The target was a fibronectin type III domain-containing protein.

Target sequence: MRVCQGPRGAVVKVQGKSLLASWTAPASDGGFPVTDYLIGTSTDGVNWRTFGDGVSTAPNTKITGLLGKTEYLVRIAAVSEPGTGAWLTTTATTK

Starting antibody Fv, with heavy (H:) and light (L:) chains each numbered sequentially: VH: QVQLVQSGAEVKKPGSSVKVSCKASGGTFSKYSISWVRQAPGQGLEWMGGIIIILDITNYAQKFQGRVTITADESTSTAYMELSSLRSEDTAVYYCARTSQPSLLSYLDVWGQGTTVTVSS VL: QSVLTQPPSVSEAPRQRVTISCSGSSSNIGLFSVNWYQQLPGKAPKLLIYYNDERPSGVSDRFSGSKSGTSASLAISGLQSEDEADYYCAAYDLSLKARVFGGGTQLTVL

Computed backbone of the complex, before any changes:
């Protein structure tokens, strides 16, 4: 069974201590529909926090619970029946 | 203004350990990340690792994993770097440097004066 | 070998302009902002440029930075003898999970 390819074209808009992330769905779902997206944040690239935004196929989310004036890595993966696909990673700095 | 003042020069034998201190003044120490960067004689800068103080997260460059320990004491606004199993190749100037953010991803804006560690047999 | 590649040395006459290149990869400069540090002889490094092109308070506007793709550049205009120093580019690297530096560039003002 094949997992999804990574999401594409992530854009992160800074809104105070929140990050408004949007992306394009993967070019290929590996033969199974995308059922969710996983969102992670990190301040060191090693320790990742999964952001719980519920199950959604919307290609956007508002990431909350972040420290102000802090640079974060943001990673996004599509989920389908076989599992979690490849991560798209980008950066943004909160205000 | 924020300043970082490091402990004095050390002369060490191979196989021993060194612990360098870095005392911060100014600003809010708990909001800092402190990195340690070394420079061997005539060589460039090499990041060793760092600590995100408010999150109590430490990370080390792969080269130093298992030999380096970085800690911080908020009550004294002091960070420490301990390097064990010293070799002659560890002879260098050791710098502490801060980021005013609780993240290791960002730039280093304030540097300590450096601590010379000489490892000789 | 340095993760980020810089020329070992550059030189130029006083009052002229010099550029220092920094070449990286998609895991560092391609993803993260570039910082530049000036190290005067016998001194600790000093932040010169952050977020690719921003200057800290007190850094002359003779210094400018830029980034394109996986490469960055530091430009110094109106060269003065006080600019003789080593210059390092730096960025975070996601693959190494570490901050990486260029090998340094020694600037001589002739």
């Amino acid at each position: 069974m094949r997992v999804c390819q990574g999401p594409r074209g992530a854009v992160v808009k800074v809104q105070g201590k929140s990050l408004l992330a949007s992306w394009t769905a993967p070019a290929s779902d590996g033969g199974f529909p995308v059922t969710d997206y996983l969102i992670g944040t990190s301040t060191d690239g090693v320790n990742w926090r999964t952001f719980g935004d519920g199950v959604s196929t919307a290609p956007n989310t508002k990431i909350t619970g972040l420290l102000g004036k802090t640079e974060y890595l943001v990673r996004i993966a599509a989920v389908s029946e076989p599992g979690t696909g490849a991560w798209l990673t980008t950066t943004a700095t909160t205000k | 203004q924020v300043q970082l003042v490091q402990s004095g020069a050390e002369v060490k034998k191979p196989g021993s350990s060194v612990k360098v201190s870095c005392k911060a003044s100014g600003g809010t120490f708990s909001k800092y990340s402190i990195s340690w960067v070394r420079q061997a004689p005539g060589q460039g800068l090499e990041w060793m690792g760092g600590i995100i103080i408010i999150l109590d997260i430490t990370n080390y460059a792969q080269k130093f994993q298992g030999r380096v320990t970085i800690t911080a004491d908020e009550s004294t606004s002091t960070a420490y770097m301990e390097l064990s199993s010293l070799r002659s190749e560890d002879t260098a100037v050791y710098y502490c440097a801060r980021t005013s953010q609780p993240s290791l991803l960002s730039y280093l804006d304030v540097w300590g004066q450096g601590t010379t560690v000489t490892v000789s047999s | 070998q340095s993760v980020l590649t810089q020329p070992p040395s550059v030189s130029e006459a006083p009052r002229q302009r010099v550029t220092i290149s920094c070449s990286g990869s998609s895991s560092n400069i391609g993803l993260f902002s570039v910082n530049w540090y000036q190290q005067l002889p016998g001194k600790a490094p000093k932040l010169l440029i952050y977020y690719n092109d921003e200057r800290p308070s007190g850094v002359s506007d003779r210094f400018s930075g830029s980034k394109s793709g996986t490469s960055a550049s530091l430009a110094i205009s109106g060269l003065q003898s006080e600019d003789e120093a080593d210059y390092y580019c730096a960025a975070y690297d996601l693959s190494l999970k570490a901050r990486v530096f260029g090998g340094g560039t020694q600037l001589t003002v002739l």

All structures and binding effects described here were predicted by computation, and none was measured.

## Design 1: H:S103H and L:Y51I

Our calculations indicated that H:S103H with L:Y51I strongly disfavored complex formation. In CDR-H3, H:Ser103 had hydrogen-bonded to the backbone of target Thr43 and Glu71, while L:Tyr51 in CDR-L2 had only grazed target Glu71 and Thr93. The variant could not be placed reliably. Histidine may have been too bulky for the serine's site, though the two edits were not separated.

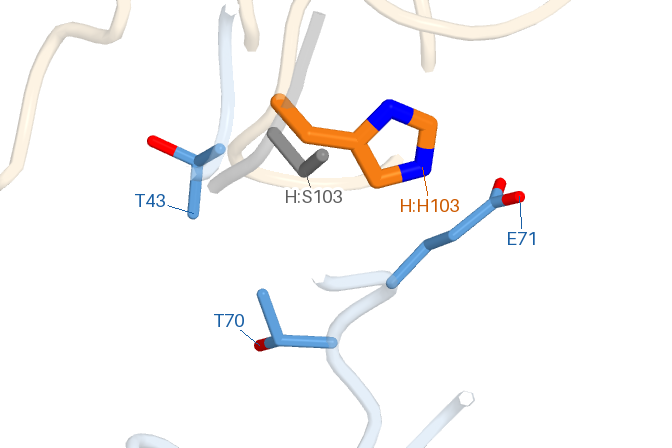
H:S103H near target Thr43, Thr70 and Glu71, with the old side chain in gray, the new one in orange and target residues in blue. Only one of the repeated predictions is pictured each time, with dashes for its possible hydrogen bonds; a bond that most other predictions lack is treated as absent in the text.

## Design 2: H:S103R

As a variant of the starting design, H:S103R was predicted to be a much weaker binder. This edit alone left the model without a dependable binding mode. Serine's small hydroxyl had reached the target backbone at close range, where a long, charged arginine probably could not fit.

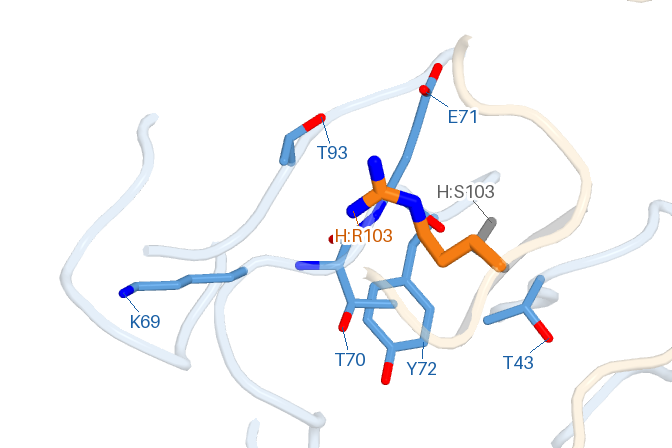
H:S103R laid onto the earlier pose, among target Thr43, Lys69, Thr70, Glu71, Tyr72 and Thr93.

## Design 3: H:I52D and H:L104P

The H:I52D and H:L104P mutant looked like a large step backward in the predictions, and its placement was uncertain. H:Ile52 in CDR-H2 had rested against target Thr43. H:Leu104 in CDR-H3 had shared a main-chain hydrogen bond with that threonine and touched target Asp44. Proline lacks an amide hydrogen and constrains the loop, while aspartate replaces a nonpolar contact with charge, so either could have been responsible.

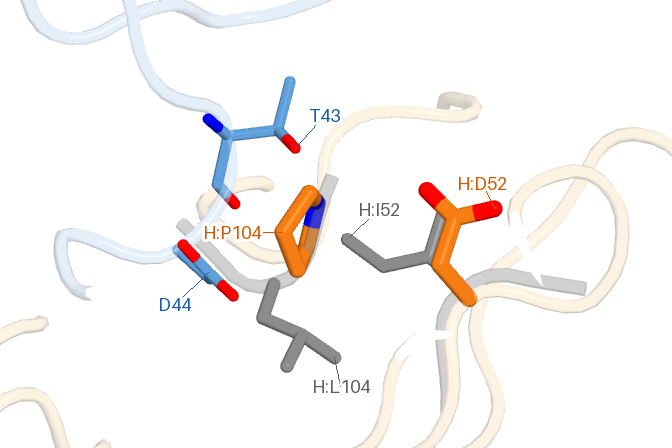
H:L104P and H:I52D laid onto the earlier pose, beside target Thr43 and Asp44.

## Design 4: H:I54F and H:L105I

Calculations showed H:I54F with H:L105I to be highly unfavorable for binding, and no trustworthy pose emerged. H:Ile54 in CDR-H2 had merely brushed target Leu67, whereas H:Leu105 in CDR-H3 had nestled among target Thr43, Asp44, Glu71, Tyr72 and Leu73. Isoleucine branches closer to the backbone and may have fitted that site poorly, but the added phenylalanine could also have contributed.

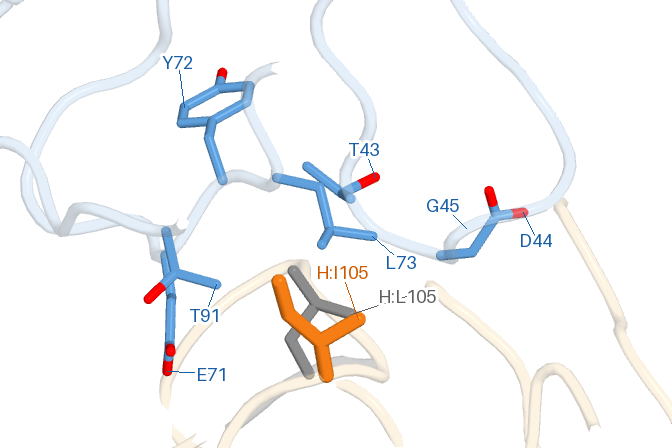
H:L105I among target Thr43, Asp44, Glu71, Tyr72 and Leu73.

## Design 5: H:Q101N

Relative to the start, H:Q101N was a weaker binder in the model. H:Gln101 in CDR-H3 had lain along target Lys69 and Thr70 and hydrogen-bonded to the backbone of target Glu71. The shorter asparagine kept the packing but bonded to the Lys69 backbone instead. Meanwhile, H:Ser103 gained contact with target Glu71 and H:Ser106 hydrogen-bonded to it. These exchanges did not clearly explain the decline.

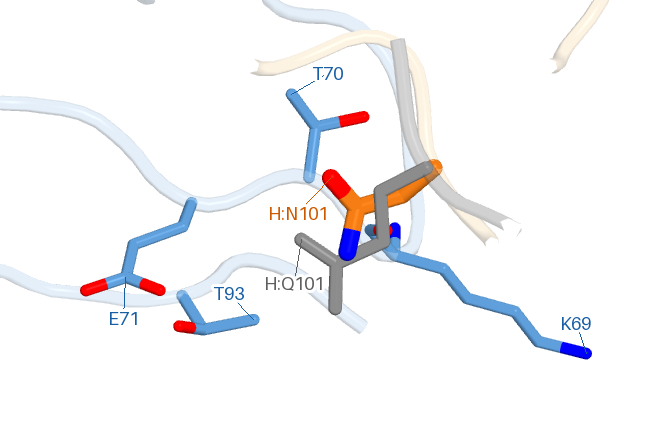
H:Q101N beside target Lys69, Thr70, Glu71 and Thr93.

## Design 6: L:F32L

The L:F32L mutant looked like an improvement in predicted binding and became the best design so far. L:Phe32 in CDR-L1 had touched target Leu73 and Thr91, while leucine kept only the hydrophobic contact with Leu73. L:Leu31 also lost target Thr91, and L:Leu94 lost target Leu73. With contacts only being lost, the source of the gain was unclear.

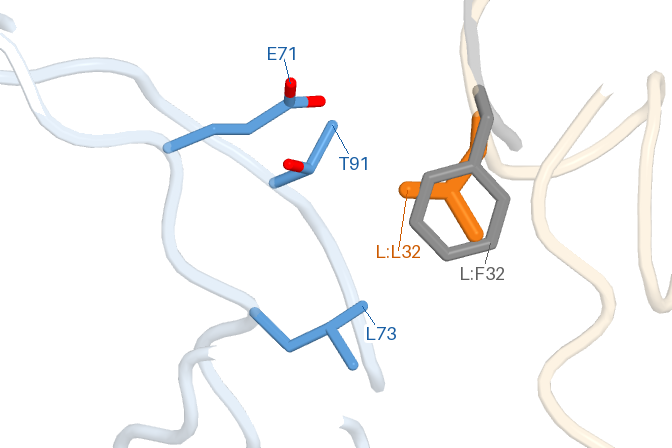
L:F32L beside target Glu71, Leu73 and Thr91.

## Design 7: H:N59V and L:Y51R

Our calculations indicated that H:N59V with L:Y51R favored complex formation, and both were carried forward with L:F32L. In CDR-H2, H:Val59 gave up asparagine's hydrogen bond to target Asp44 but stayed against target Asp44 and Val46. L:Arg51 only skimmed target Thr93, and H:Leu55 lost contact with target Leu67. Valine may have been cheaper to bury than a polar amide, or arginine may have complemented the target's nearby acidic residues, although no salt bridge appeared.

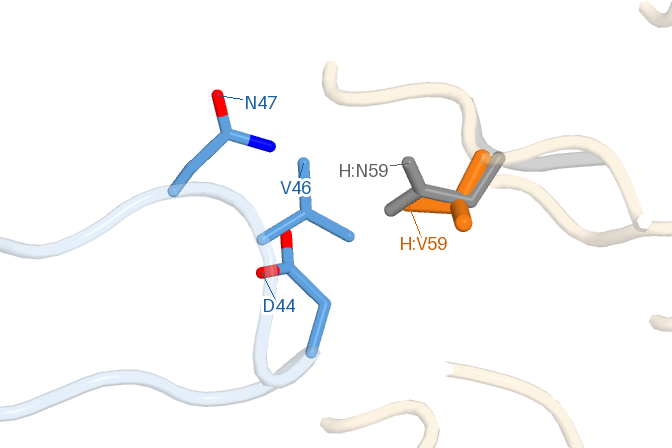
H:N59V beside target Asp44, Val46 and Asn47.

## Design 8: H:P102S and L:R51Y

As a variant of the best design so far, H:P102S with L:R51Y was predicted to bind far more weakly. H:Pro102 in CDR-H3 had sat against target Leu67 and Thr70, which serine hardly reached. The restored L:Tyr51 remained peripheral. Losing proline's packing and rigidity was a plausible cause, but the light-chain reversion could have shared the cost.

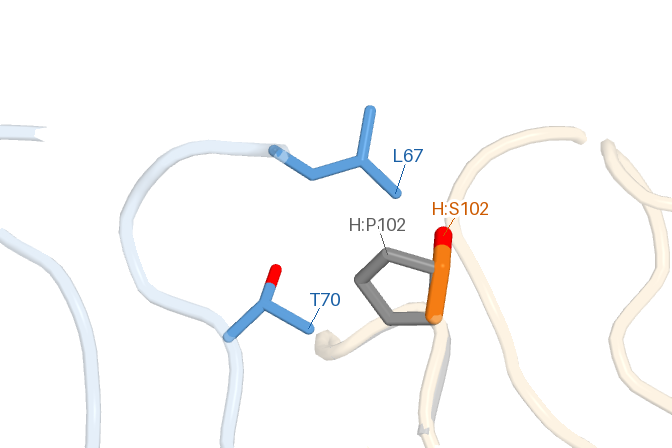
H:P102S beside target Leu67 and Thr70.

## Design 9: H:Q101S

Honestly, the H:Q101S mutant looked like a wash in the predictions, and it was not kept. Serine lost glutamine's packing and backbone bond but made its own hydrogen bond to target Glu71. H:Ser103 and H:Ser106 again gained contacts with that glutamate, which may have compensated. Glutamine's backbone bond thus seemed dispensable, and its loss alone could not explain Design 5.

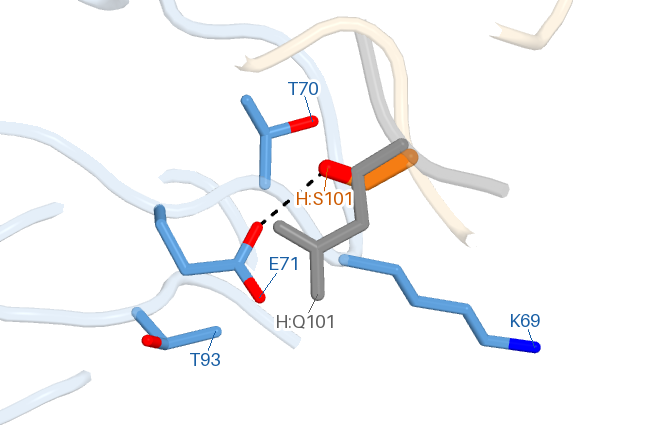
H:Q101S beside target Lys69, Thr70, Glu71 and Thr93.

## Design 10: H:S103D and H:L104F

By our calculations, H:S103D with H:L104F disfavored complex formation. H:Asp103 kept the bond to the backbone of target Glu71, but lost the one to target Thr43 and brought negative charge close to the glutamate. H:Phe104 preserved leucine's contacts. H:Gln101 lost its backbone bond and H:Leu105 lost target Asp44, although H:Leu55 regained target Leu67. Charge repulsion was a likely contributor, but the aspartate was not tested alone.

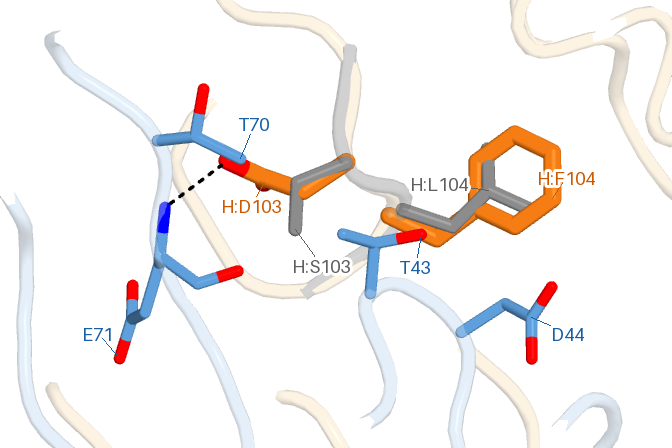
H:S103D and H:L104F beside target Thr43, Asp44, Thr70 and Glu71.

## Design 11: L:L31R

Compared with the best design so far, L:L31R was modelled as a weaker binder. L:Leu31 in CDR-L1 had covered Thr89 and Thr90 on a target strand, whereas arginine made only glancing contact with target Thr89 and Thr91. L:Leu94 recovered target Leu73, evidently without making up the difference. The threonine patch appeared to suit a compact nonpolar side chain.

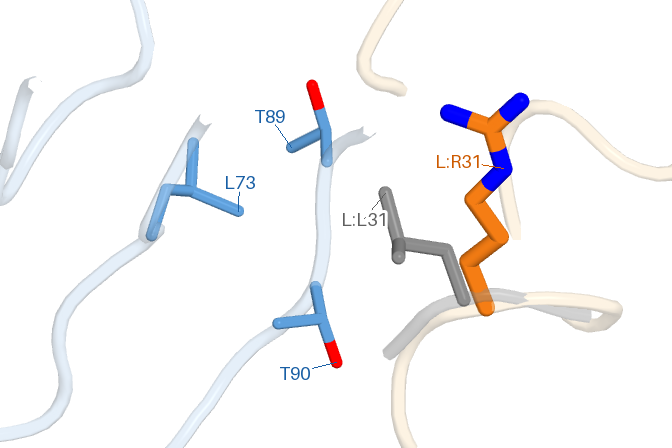
L:L31R beside target Leu73, Thr89 and Thr90.

## Design 12: H:S106R and L:L31N

In the model, the H:S106R and L:L31N mutant looked like a major setback. H:Arg106 in CDR-H3 formed a salt bridge with target Glu71, which serine had scarcely touched. H:Gln101 added a bond to the backbone of target Lys69, and L:Leu94 reached target Leu73. However, L:Asn31 lost leucine's packing on the threonines, as arginine had. That loss, or the cost of accommodating H:Arg106, may have outweighed the new contacts.

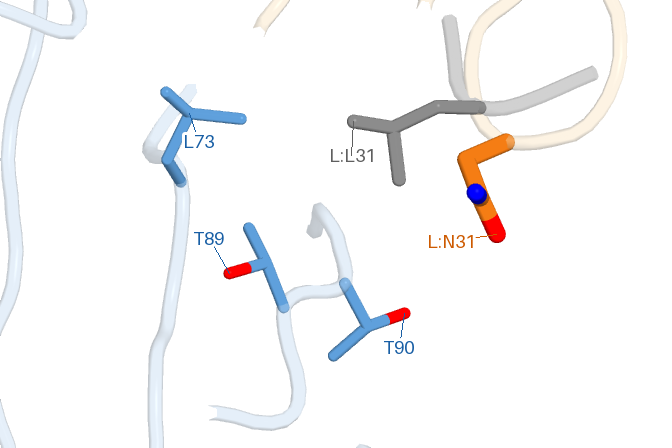
L:L31N beside target Leu73, Thr89 and Thr90.

## Design 13: H:L105D and L:L94M

Our calculations indicated that H:L105D with L:L94M heavily disfavored the complex. The binder adopted a different pose, in which H:Asp105 left the leucine's site and hydrogen-bonded to target Thr91. In CDR-L3, L:Met94 touched target Leu73, whereas leucine had touched target Thr89. A carboxylate was probably unwelcome between target Asp44 and Glu71, though the methionine's share was unresolved.

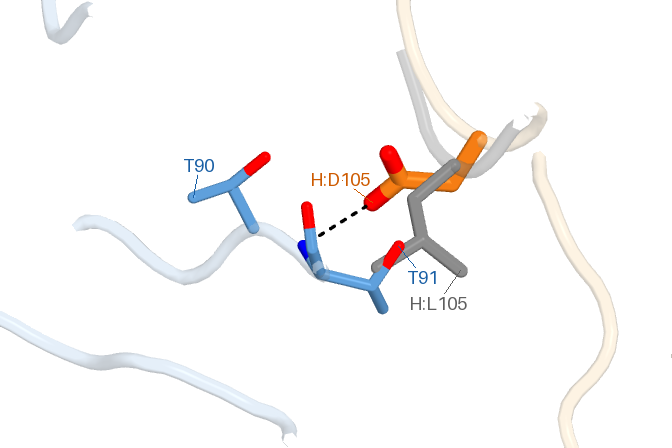
H:L105D beside target Thr90 and Thr91, with the old binder laid onto the new pose.

## Design 14: L:L32F and L:K97G

As a variant of the best design so far, L:L32F with L:K97G was a stronger predicted binder, and both edits were kept. The restored L:Phe32 contacted target Leu73, as leucine had. In CDR-L3, L:Lys97 had leaned on target Val46, while glycine only grazed target Asp44 and Val46. H:Leu55 regained target Leu67, but H:Ile57 lost target Asn47 and H:Val59 lost target Val46. Since leucine had beaten phenylalanine in Design 6, glycine may have helped by relaxing its loop, but it was never isolated and the contacts offered no clear explanation.

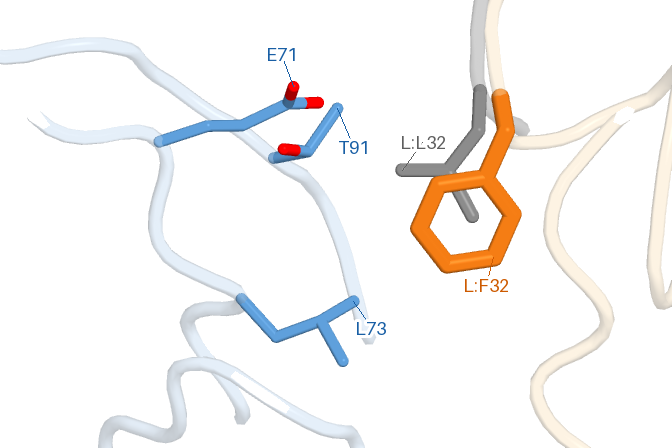
L:L32F beside target Glu71, Leu73 and Thr91.

## Design 15: H:L105A

The H:L105A mutant looked like a large step backward in computed binding. Alanine barely reached target Thr43, Glu71 and Leu73 in the site that leucine had filled, and H:Gln101 lost target Lys69. New contacts from H:Val59, H:Ser103 and L:Phe32 did not compensate. This single edit suggested that the site needed leucine's nonpolar bulk.

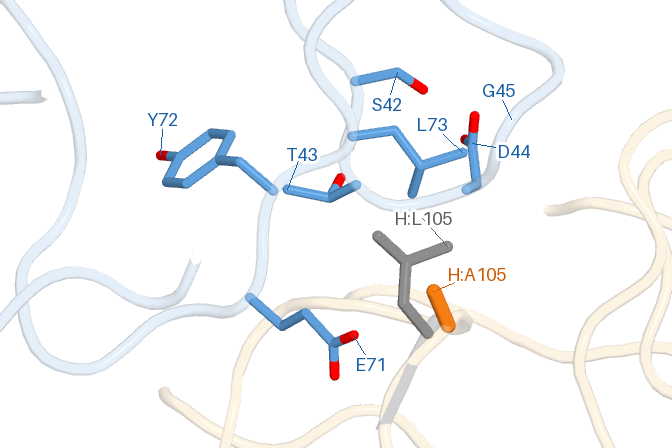
H:L105A among target Thr43, Asp44, Glu71, Tyr72 and Leu73.

## Design 16: L:Y92D

Our calculations indicated that L:Y92D disfavored complex formation. L:Tyr92 in CDR-L3 had rested on target Asp44 and hydrogen-bonded to its backbone, while aspartate held no lasting contact. L:Arg99 took over the backbone bond, and H:Val59 and L:Phe32 gained packing. Aspartate was probably too short to replace the ring and may have been repelled by target Asp44.

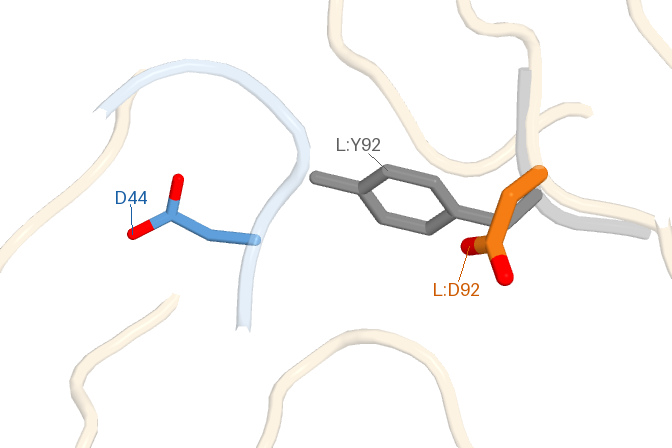
L:Y92D beside target Asp44.

## The final design

Design 14 was the best overall, with a confidently modelled interface and far better predicted binding than the start. Its net edits were H:N59V, L:Y51R and L:K97G, since L:F32L had been reversed.

Final sequence: VH: QVQLVQSGAEVKKPGSSVKVSCKASGGTFSKYSISWVRQAPGQGLEWMGGIIIILDITVYAQKFQGRVTITADESTSTAYMELSSLRSEDTAVYYCARTSQPSLLSYLDVWGQGTTVTVSS VL: QSVLTQPPSVSEAPRQRVTISCSGSSSNIGLFSVNWYQQLPGKAPKLLIYRNDERPSGVSDRFSGSKSGTSASLAISGLQSEDEADYYCAAYDLSLGARVFGGGTQLTVL

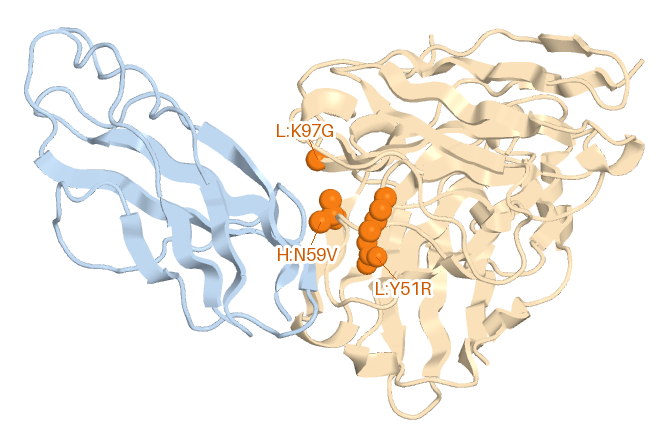
The final complex, with the target in pale blue, the binder in pale orange and side chains that differ from the start as orange spheres.

## What the target wanted

The predictions favored an interface centered on CDR-H3, with a small hydrogen-bonding serine at H:103 against the backbone of target Thr43 and Glu71, and a leucine at H:105 filling the adjacent site. Paired edits gave less direct support for keeping H:Pro102, H:Ile52 and the backbone bond of H:Leu104. Position H:101 accepted glutamine or serine, but fared worse with asparagine.

Around this core, the models preferred nonpolar L:Leu31 over target Thr89 and Thr90, and L:Tyr92 against target Asp44. Gains came at the periphery, from H:Val59 together with L:Arg51, and from L:Gly97 together with L:Phe32.

The predictions argued against bulk at H:103, a smaller side chain at H:105, polar replacements at L:31, and acidic residues near target Asp44 or Glu71. Added contacts, even a salt bridge, did not reliably signal better predicted binding.